Q: The target is a putative phosphatase from Caldisphaera, annotated as the C-terminal domain of histone macro H2A1 like protein.
Target sequence: MHMFKLNNTVILIKLGDITQEEVEAIVNPANSYLIMGGGVAGAIKKKGGKIIEEEALKYSPIDIGKAVLTNAGKLKARFVIHSPTMKYPGELTNENNVRSSIKAALKIALEKGIKSIAFPGMGTGVGGISYNLGAKILIEEIKEFVEKNDHFEIIEIVAYEKEFYDELEKYAVSLLSNRI
Starting binder sequence: MTIPVGFTDEELEKLLRLKNAGNREEMRKFLREIFAKHVNLSDDILEALAERMVETVFRYFKQQ

The predicted pose of the binder on its target:
Amino acid sequence: MHMFKLNNTVILIKLGDITQEEVEAIVNPANSYLIMGGGVAGAIKKKGGKIIEEEALKYSPIDIGKAVLTNAGKLKARFVIHSPTMKYPGELTNENNVRSSIKAALKIALEKGIKSIAFPGMGTGVGGISYNLGAKILIEEIKEFVEKNDHFEIIEIVAYEKEFYDELEKYAVSLLSNRI
Amino acid sequence: MTIPVGFTDEELEKLLRLKNAGNREEMRKFLREIFAKHVNLSDDILEALAERMVETVFRYFKQQ
């Protein structure tokens, strides 16, 4: 695990299962139709219950760049933030859509007063974003948001795969470890 | 202005030991020392940063 502090926010990089995290909200890298079939979305539905998807579907469809908040069913987290990285289930995505998705998740958390949030890899599953690019995007967007907003107590990035965890460490050390 | 602070493996190990021991005051002192190495801020601000981070560590870091 790696830990960084930026302003009043702790940024924590972990290797593990995001569905086990005890934060206020975990982020689902959704599609615009909010169908939770596989990958992280599938794991969230499997561990938290199909009620999560049923609640999300009431908002379907939502554009990339928007997000919705649902209850988290049986998860330890209180909420799930559904933020699309792609329009259709299983579609390839791109850097701009992934950046928009991360921003939307951070924005709704700010608006709802959510002080603790966990991100998985965004777009790095079936969406086809490399671990290198996915790590860069996450660290950059989180850094930018925290620099502009004194809101979060902690932001976690939870990598399922060691390879993604190593890329996250690389970018976090580079971007979040400065001296005066 | 924002100045990010990266924690070394040794610093993180010590924080986790202090967390597991419930040793809030020693953790606050240790965090203050770390922040003072990285930023040139008043004693009052350094104390406030350290105190806030003690609360975050105890809330979100779990014992093994």
């Amino acid at each position: 695990m790696h830990m960084f502090k930026l302003n009043n926010t702790v940024i924590l990089i972990k290797l593990g299962d995001i569905t086990q995290e005890e934060v206020e909200a975990i982020v689902n890298p959704a599609n615009s139709y909010l169908i939770m079939g596989g990958g992280v979305a599938g794991a969230i539905k499997k561990k938290g219950g199909k009620i999560i998807e049923e609640e999300a579907l009431k908002y379907s469809p939502i554009d990339i760049g928007k997000a919705v908040l649902t209850n988290a069913g049986k998860l330890k987290a209180r909420f799930v933030i559904h933020s699309p990285t792609m329009k259709y289930p299983g579609e390839l995505t791109n850097e701009n859509n992934v950046r928009s998705s991360i921003k939307a998740a951070l924005k709704i958390a700010l608006e709802k007063g959510i002080k603790s949030i966990a991100f998985p890899g965004m777009g790095t599953g079936v969406g086809g974003i490399s671990y290198n690019l996915g790590a860069k995007i996450l660290i950059e967007e989180i850094k930018e948001f925290v620099e502009k907003n004194d809101h979060f107590e902690i932001i976690e990035i939870v990598a399922y795969e060691k390879e993604f965890y190593d890329e996250l460490e690389k970018y976090a050390v580079s971007l979040l470890s400065n001296r005066i | 202005m924002t100045i990010p602070v990266g924690f070394t493996d040794e610093e993180l190990e010590k924080l986790l030991r202090l967390k597991n021991a419930g040793n809030r005051e020693e953790m606050r002192k240790f965090l203050r020392e770390i922040f003072a190495k990285h930023v040139n801020l008043s004693d009052d601000i350094l104390e406030a940063l350290a105190e806030r981070m003690v609360e975050t560590v105890f809330r979100y870091f779990k014992q093994q």
Structures and outcomes alike are computed here, not measured. Trial 1 puts tyrosine in place of Arg59 and leucine in place of Tyr60. How does it fare?

A: The pair is predicted to destabilize the complex, so the parent sequence stays as it was. Both residues sit on the binder's third helix. Arg59 forms a salt bridge with target Glu153, while Tyr60 hydrogen-bonds to target Ser116 and Glu153 and lies against Ile154. The variant's modelled pose is too uncertain to show new contacts. A likely reason is lost polarity: tyrosine has no positive charge for Glu153, and leucine cannot hydrogen-bond through its side chain.

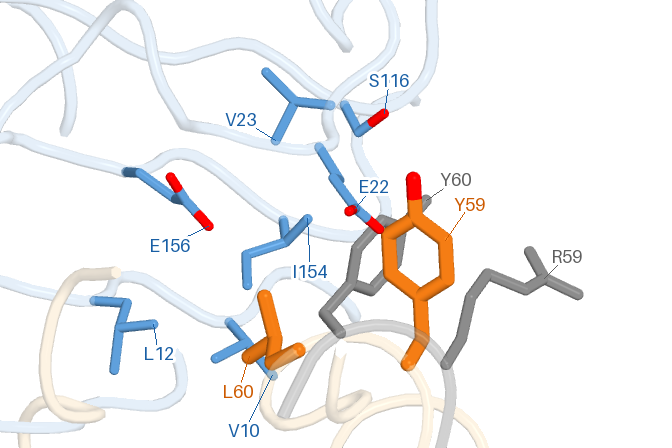
Leucine in place of Tyr60 and tyrosine in place of Arg59, laid onto the parent pose near target Val10, Ser116 and Ile154; old side chains are gray, new ones orange and target residues blue. Here and below, any dashes link polar atoms that lie close in one sampled model; the discussion ignores those that don't recur across predictions.

Q: Trial 2 has asparagine in place of His38 and threonine in place of Met53. What happens?

A: This double substitution is predicted to stabilize the complex by a large margin, and both changes enter the parent sequence. On helix 2, His38 only grazes target Asn178 and Ile180; Asn38 hydrogen-bonds to target Arg179 and rests against it. On helix 3, Met53 covers target Met3, Lys5 and Val10, whereas Thr53 hydrogen-bonds to Lys5. Glu11 also gains a salt bridge with Arg179. The new polar contacts may explain the gain, but the two changes cannot be credited separately.

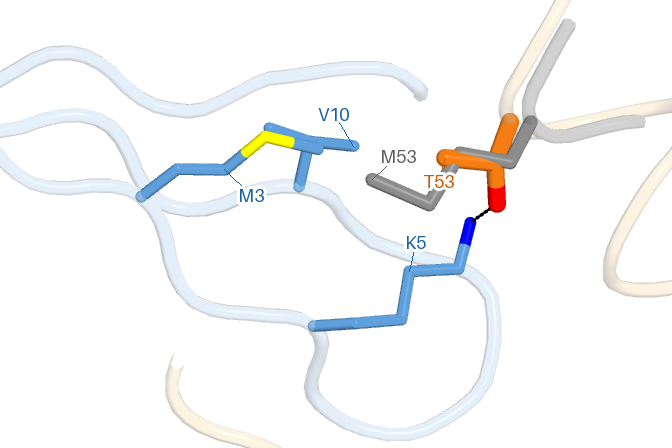
Threonine in place of Met53, with target Met3, Lys5 and Val10.

Q: Trial 3 tries methionine in place of Ile3 and arginine in place of Lys62. What is the prediction?

A: Compared with the parent sequence, this variant is predicted to destabilize the complex strongly, and neither change is kept. Ile3, in the loop at the binder's start, has only light contact with target Lys5 and Asn7. Lys62, in the loop after helix 3, lies against target Glu22. No reliable pose emerges for the variant. Since arginine keeps the positive charge, the known contacts do not explain so large a loss.

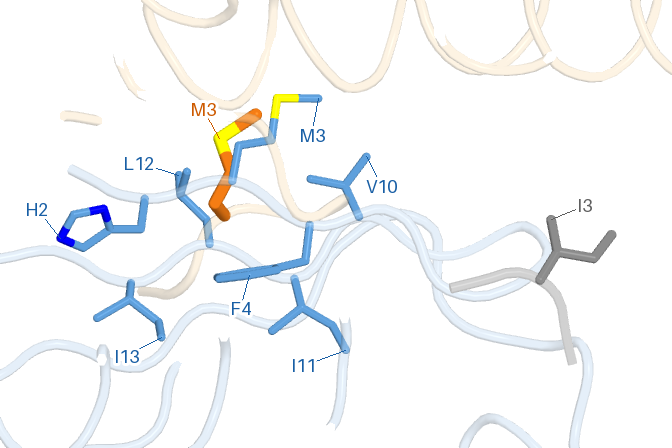
Methionine in place of Ile3, laid onto the parent pose near target Met3, Phe4 and Val10.

Q: Trial 4 places serine at Phe7 and tryptophan at Asp9. What does that do?

A: It is predicted to be strongly destabilizing, so the parent sequence is unchanged. Phe7, in the loop before helix 1, pairs backbone to backbone with target Met3 and covers Met3 and Phe4. Asp9, at the beginning of helix 1, makes only slight contact with target His2. The new pose is unreliable. Serine's small, polar side chain probably cannot replace phenylalanine's hydrophobic cover, though tryptophan's share in the loss is unknown.

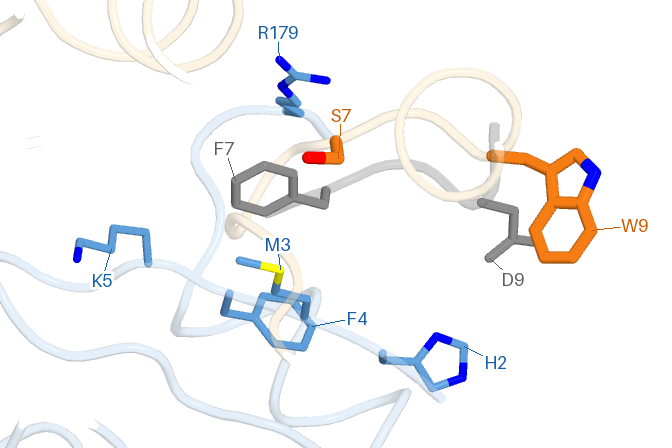
Serine in place of Phe7 and tryptophan in place of Asp9, laid onto the parent pose near target Met3, Phe4 and Arg179.

Q: Trial 5 combines lysine in place of Arg59 with proline in place of Lys62. Where does it land?

A: Its predicted effect on stability is neutral, and the parent sequence is retained. Lys59 keeps the salt bridge with target Glu153, as expected when one positive side chain replaces another. Pro62 gives up the contact with target Glu22 and leans on Met1 instead. Pro4 loses its contact with Asn178, and Phe7 its contact with Phe4, yet the overall prediction hardly moves.

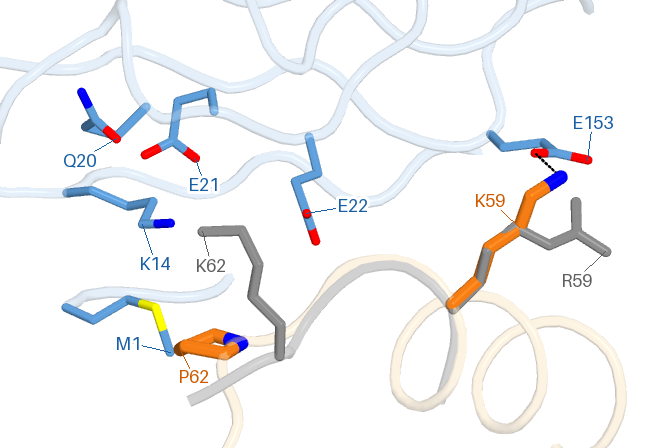
Proline in place of Lys62 and lysine in place of Arg59, with target Met1, Glu22 and Glu153.

Q: Trial 6 introduces tyrosine in place of Thr2 and asparagine in place of Tyr60. What is the result?

A: A large destabilization of the complex is predicted, and the parent sequence stands. Near the binder's start, Tyr2 gains a backbone hydrogen bond to target Asn7 and rests on it, where Thr2 makes only loose contacts. On helix 3, Asn60 still hydrogen-bonds to target Glu153 and touches Ile154, but loses Ser116. Asparagine also lacks the aromatic ring, which may matter here, although Tyr2 could contribute to the loss.

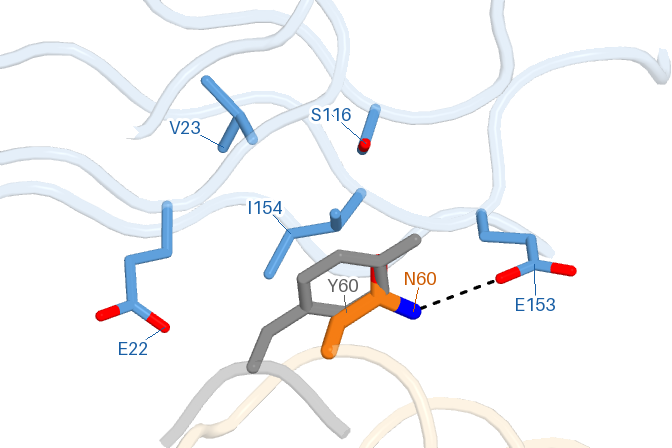
Asparagine in place of Tyr60, with target Ser116, Glu153 and Ile154.

Q: Trial 7 puts leucine in place of both Phe7 and Asp9, with tyrosine in place of Phe35. How does that compare?

A: Against the parent sequence, the triple substitution is predicted to destabilize the complex severely, and none of it is carried forward. Phe7 covers target Met3 and Phe4, Asp9 lies loosely near His2, and Phe35 on helix 2 rests against Lys5. The variant has no dependable pose. Leucine is hydrophobic but not aromatic, so greasiness alone may not suffice at position 7; the other two changes leave that open.

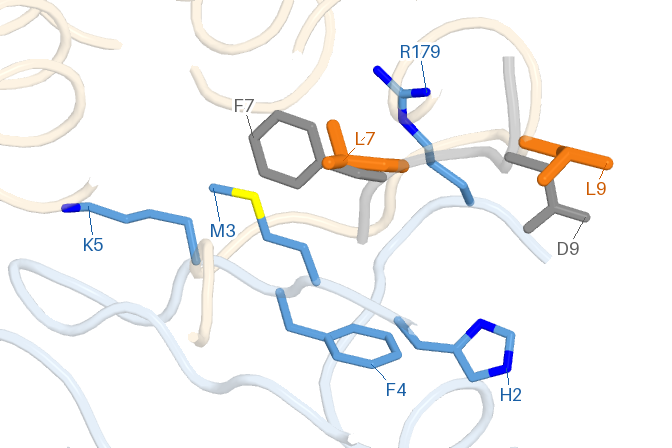
Leucine in place of Phe7 and of Asp9, laid onto the parent pose near target His2, Met3 and Phe4.

Q: Trial 8 has glutamine in place of Asn38 and tyrosine in place of Arg52. What follows?

A: The complex is predicted to be strongly destabilized, so Asn38 and Arg52 remain. Asn38 hydrogen-bonds to target Arg179 and lies against it, while Arg52 on helix 3 is only loosely near Asn8. The variant's pose cannot be trusted. Glutamine offers the same polar group on a longer side chain, which may not fit the same space, but the pair does not show which change does the harm.

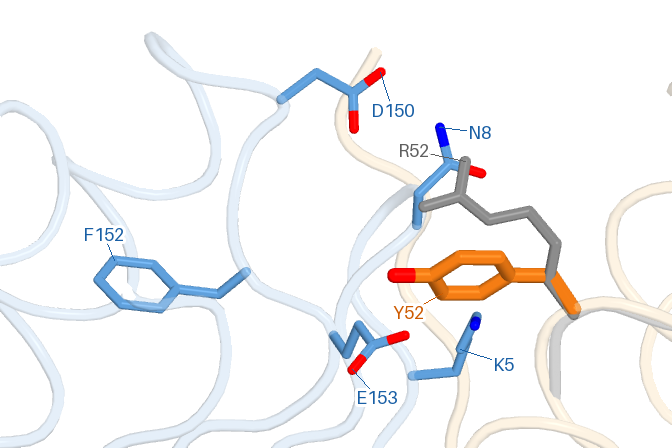
Tyrosine in place of Arg52, laid onto the parent pose near target Lys5, Asn8 and Glu153.

Q: Trial 9 tests valine in place of Ile3, aspartate in place of Glu11 and glutamine in place of Leu16. What is predicted?

A: Strong destabilization, and the parent sequence keeps all three original residues. Ile3 has light contact with target Lys5 and Asn7. On helix 1, Glu11 forms a salt bridge with Arg179 and Leu16 lies against Met1. The new pose is unclear. Aspartate keeps the charge but is shorter, and glutamine brings polarity to a hydrophobic contact; either could hurt, and neither is isolated.

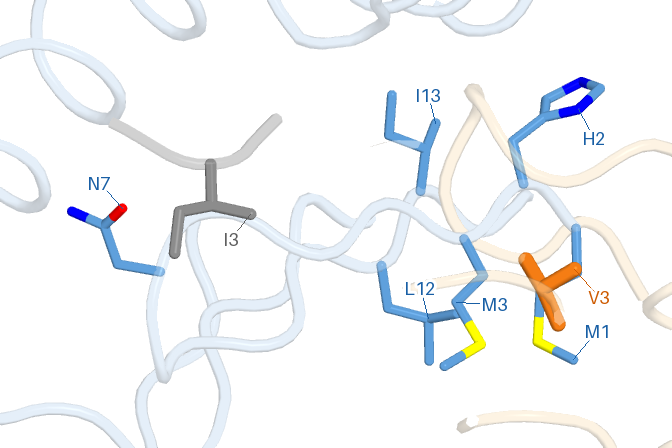
Valine in place of Ile3, laid onto the parent pose near target Met1, Met3 and Asn7.

Q: Trial 10 pairs isoleucine in place of Leu16 with glutamine in place of Thr56. Does the prediction move?

A: Hardly: the pair is predicted to leave stability about the same, and it is not adopted. Ile16 touches target Met1 only lightly. On helix 3, Thr56 lies against Val10 and Ile154; Gln56 keeps Val10 and hydrogen-bonds to Lys5 and to the backbone of Asn8 and Glu153. Meanwhile Tyr60 loses its hydrogen bond to Ser116, and Phe61 its contact with Val10. These gains and losses may roughly cancel.

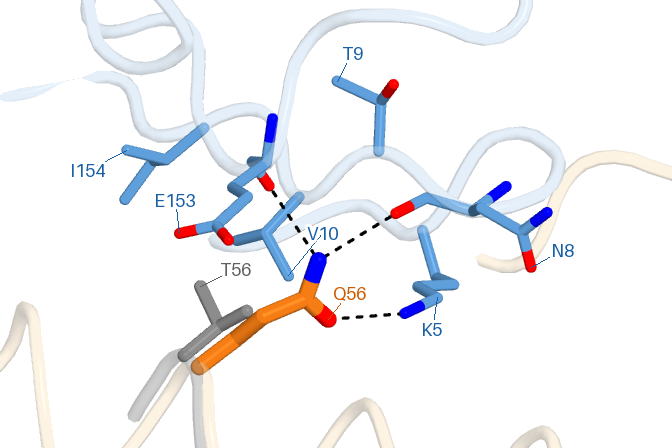
Glutamine in place of Thr56, with target Lys5, Asn8, Val10 and Glu153.

Q: Trial 11 places glutamine at Pro4 and isoleucine at Thr56. What is the outcome?

A: This combination is predicted to stabilize the complex, and both residues join the parent sequence. Gln4, in the binder's short strand, keeps Pro4's contacts with target Leu6 and Leu176, loses Asn178, and adds a side-chain hydrogen bond to the backbone of Leu175. Ile56 stays against Val10 and Ile154 and also reaches Glu153. A polar side chain at 4 and a larger hydrophobic one at 56 both plausibly help, but their shares are unknown.

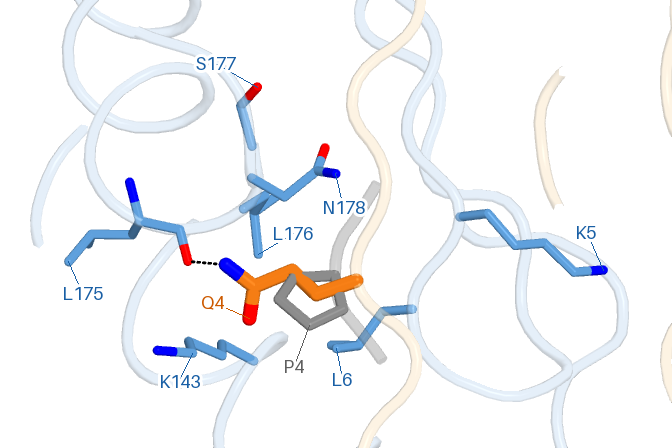
Glutamine in place of Pro4, with target Leu6, Leu175 and Leu176.

Q: Trial 12 combines glutamine in place of Arg52, arginine in place of Tyr60 and isoleucine in place of Phe61. What changes?

A: The trio is predicted to destabilize the complex greatly, leaving the parent sequence intact. Arg52's salt bridge with target Glu153 gives way to Gln52's hydrogen bonds to Lys5 and the backbone of Asn8. Arg60 keeps a hydrogen bond to Ser116, contact with Ile154 and a charged link to Glu153. Phe61, in the loop after helix 3, covers Met1, Met3, Val10 and Leu12, while Ile61 reaches only Leu12. Losing two aromatic rings may outweigh the polar contacts that remain.

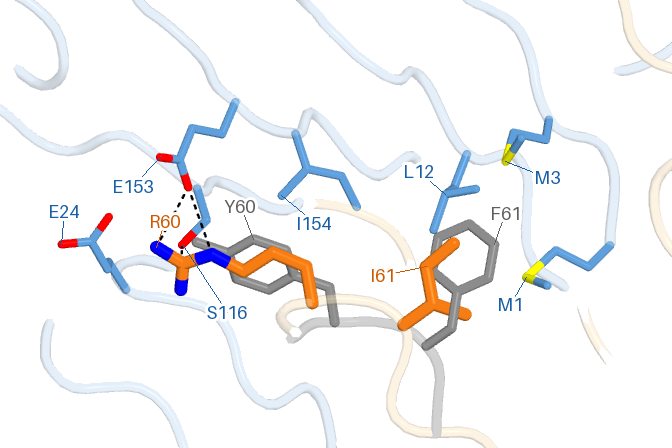
Arginine in place of Tyr60 and isoleucine in place of Phe61, with target Met1, Met3, Ser116 and Glu153.

Q: Trial 13 brings tyrosine in place of Gly6, asparagine in place of Thr8 and phenylalanine in place of Tyr60. How does it do?

A: It is predicted to be heavily destabilizing, and no change is kept. Gly6, in the strand, uses its backbone to hydrogen-bond with target Asn178 and Arg179; Thr8 has only faint contact with Arg179. Phe60 retains an aromatic ring but lacks the hydroxyl that lets Tyr60 hydrogen-bond to Ser116 and Glu153. That loss, or tyrosine's bulk at position 6, may be responsible; without a reliable pose, the cause stays open.

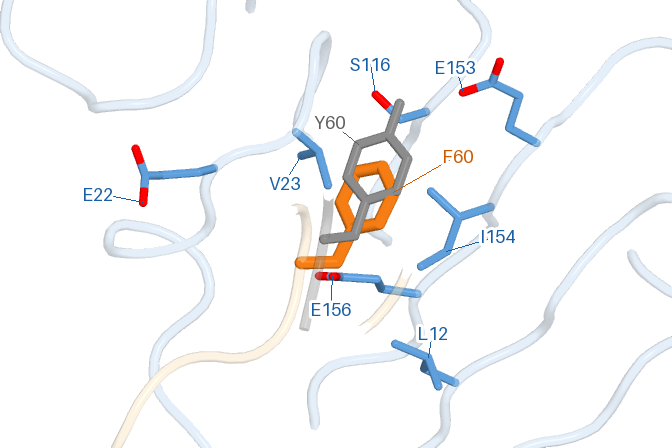
Phenylalanine in place of Tyr60, with target Ser116, Glu153 and Ile154.

Q: Trial 14 uses valine in place of Ile3, isoleucine in place of Leu15 and glutamine in place of Leu49. What is the prediction?

A: The triple substitution is predicted to stabilize the complex, and all three residues enter the parent sequence. Val3 keeps the backbone hydrogen bonds with target Asn7 and settles against Lys5 and Asn7. Ile15, on helix 1, has less contact with Met3 than Leu15. On helix 3, Leu49 merely lies against Lys5, whereas Gln49 hydrogen-bonds to Lys5 and Asn8. Glutamine's polarity suits those neighbors and may drive the gain, though no single change is isolated.

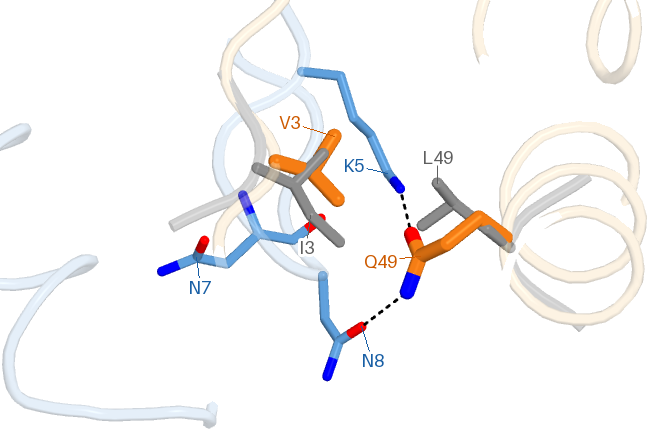
Valine in place of Ile3 and glutamine in place of Leu49, with target Lys5, Asn7 and Asn8.

Q: Trial 15 substitutes serine for Val5 and methionine for Phe7. What happens to the complex?

A: It is predicted to be strongly destabilized, so Val5 and Phe7 stay. Ser5, in the strand, preserves the backbone pairing with target Lys5, and Met7 preserves the pairing with Met3. Met7 still covers Met3 but loses Phe4, and Tyr60 loses its hydrogen bond to Ser116. The missing aromatic ring at position 7 may contribute, yet the modest contact changes do not fully explain the size of the drop.

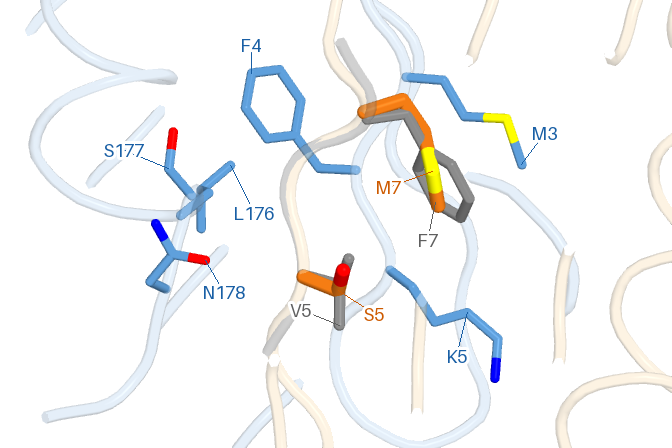
Serine in place of Val5 and methionine in place of Phe7, with target Met3, Phe4 and Lys5.

Q: Trial 16 has threonine in place of Leu16 and tyrosine in place of Arg52. Where does that leave the design?

A: The variant is predicted to destabilize the complex, and the parent sequence is kept. Leu16 rests on target Met1, but Thr16 has no lasting contact with the target. Tyr52 still lies against Asn8 but loses Arg52's side-chain hydrogen bond to that residue's backbone. Threonine is smaller and more polar than leucine, a plausible reason for the lost contact, though the two substitutions share the result.

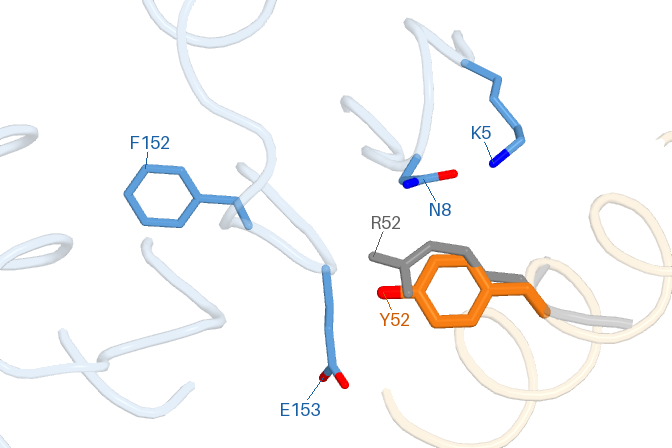
Tyrosine in place of Arg52, with target Lys5, Asn8 and Glu153.

Q: Trial 17 combines isoleucine in place of Leu12, lysine in place of Arg59 and valine in place of Phe61. What is its effect?

A: Little net effect on stability is predicted, and the parent sequence is not updated. Ile12, on helix 1, keeps the contacts with target Met1, His2 and Met3. Lys59 keeps the salt bridge with Glu153, consistent with its retained charge. Val61 touches only Met1, whereas Phe61 also covers Met3 and Leu12. That loss does not show in the overall prediction, and the contacts do not clearly say why.

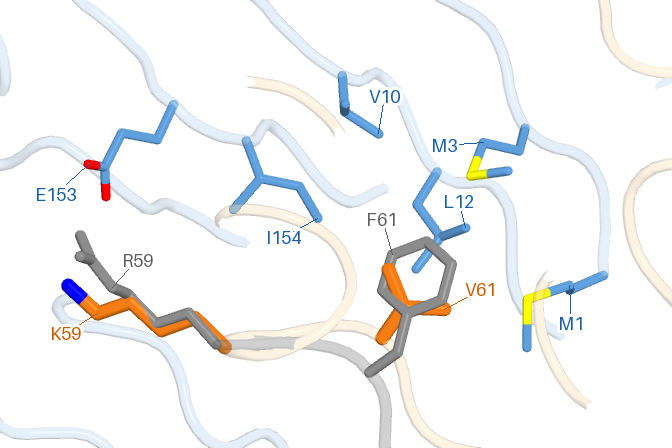
Valine in place of Phe61 and lysine in place of Arg59, with target Met1, Met3, Leu12 and Glu153.

Q: Trial 18 puts serine in place of Gln4 and asparagine in place of Leu12. How does it turn out?

A: The pair is predicted to destabilize the complex, and neither residue is adopted. Ser4 hydrogen-bonds to the backbone of target Leu176 and pairs with Asn178 through its own backbone, but loses Gln4's contacts with Leu6 and Leu176. Asn12 hydrogen-bonds to the backbone of Met3 while giving up Leu12's cover over Met1, His2 and Met3. Smaller or more polar side chains probably cover these hydrophobic residues less well.

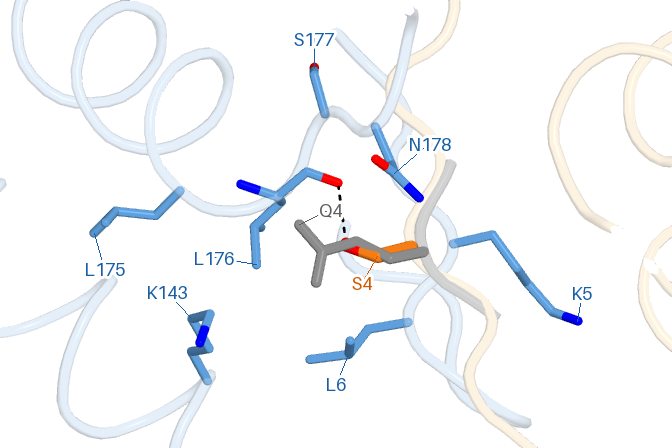
Serine in place of Gln4, with target Leu6, Leu175 and Leu176.

Q: Which design is best overall, and what does this target want from a binder?

A: The best is the parent sequence set by trial 14, predicted to be far more stable in complex than the start. It carries Val3, Gln4, Ile15, Asn38, Gln49, Thr53 and Ile56.
Final binder sequence: MTVQVGFTDEELEKILRLKNAGNREEMRKFLREIFAKNVNLSDDILEAQAERTVEIVFRYFKQQ

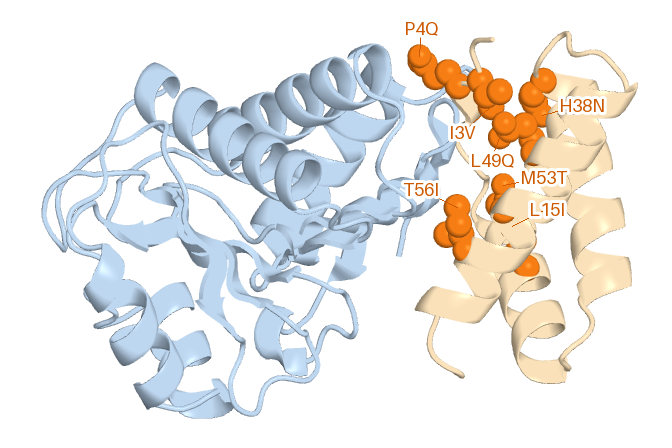
The whole final complex, with the target pale blue, the binder pale orange and the side chains that differ from the start shown as orange spheres.

The predictions favor hydrophobic cover over target Met1, Met3 and Phe4. Phe7 is the safest choice at its position: serine, leucine and methionine all appear in strongly destabilized variants, always with other changes. Leucine suits position 12, where isoleucine is tolerated and asparagine is doubtful. Position 16 also favors leucine; isoleucine appears in a neutral pair, while polar replacements appear only in losing combinations. Phe61 gives broad cover, but valine's neutral trial means an aromatic ring is not clearly required there.

Around target Ser116, Glu153 and Ile154, Tyr60 combines an aromatic ring with hydrogen bonding. Every variant that replaces it is predicted to do worse, though never in isolation. Beside it, position 59 wants a positive charge, and lysine serves about as well as arginine. Ile56 adds hydrophobic contact with Val10 and Ile154.

Near target Lys5 and Asn8, polar side chains fit well: Gln49 and Thr53 both hydrogen-bond there, and Arg52 is best left alone. Gln4 and Asn38 suit the target's C-terminal end, while Val3 and the strand's backbone pairing hold the edge by Lys5 and Asn7. What the predictions advise against is trimming the hydrophobic cover, removing the charge at 59 or altering Tyr60; where substitutions were made together, these remain cautions rather than proven rules.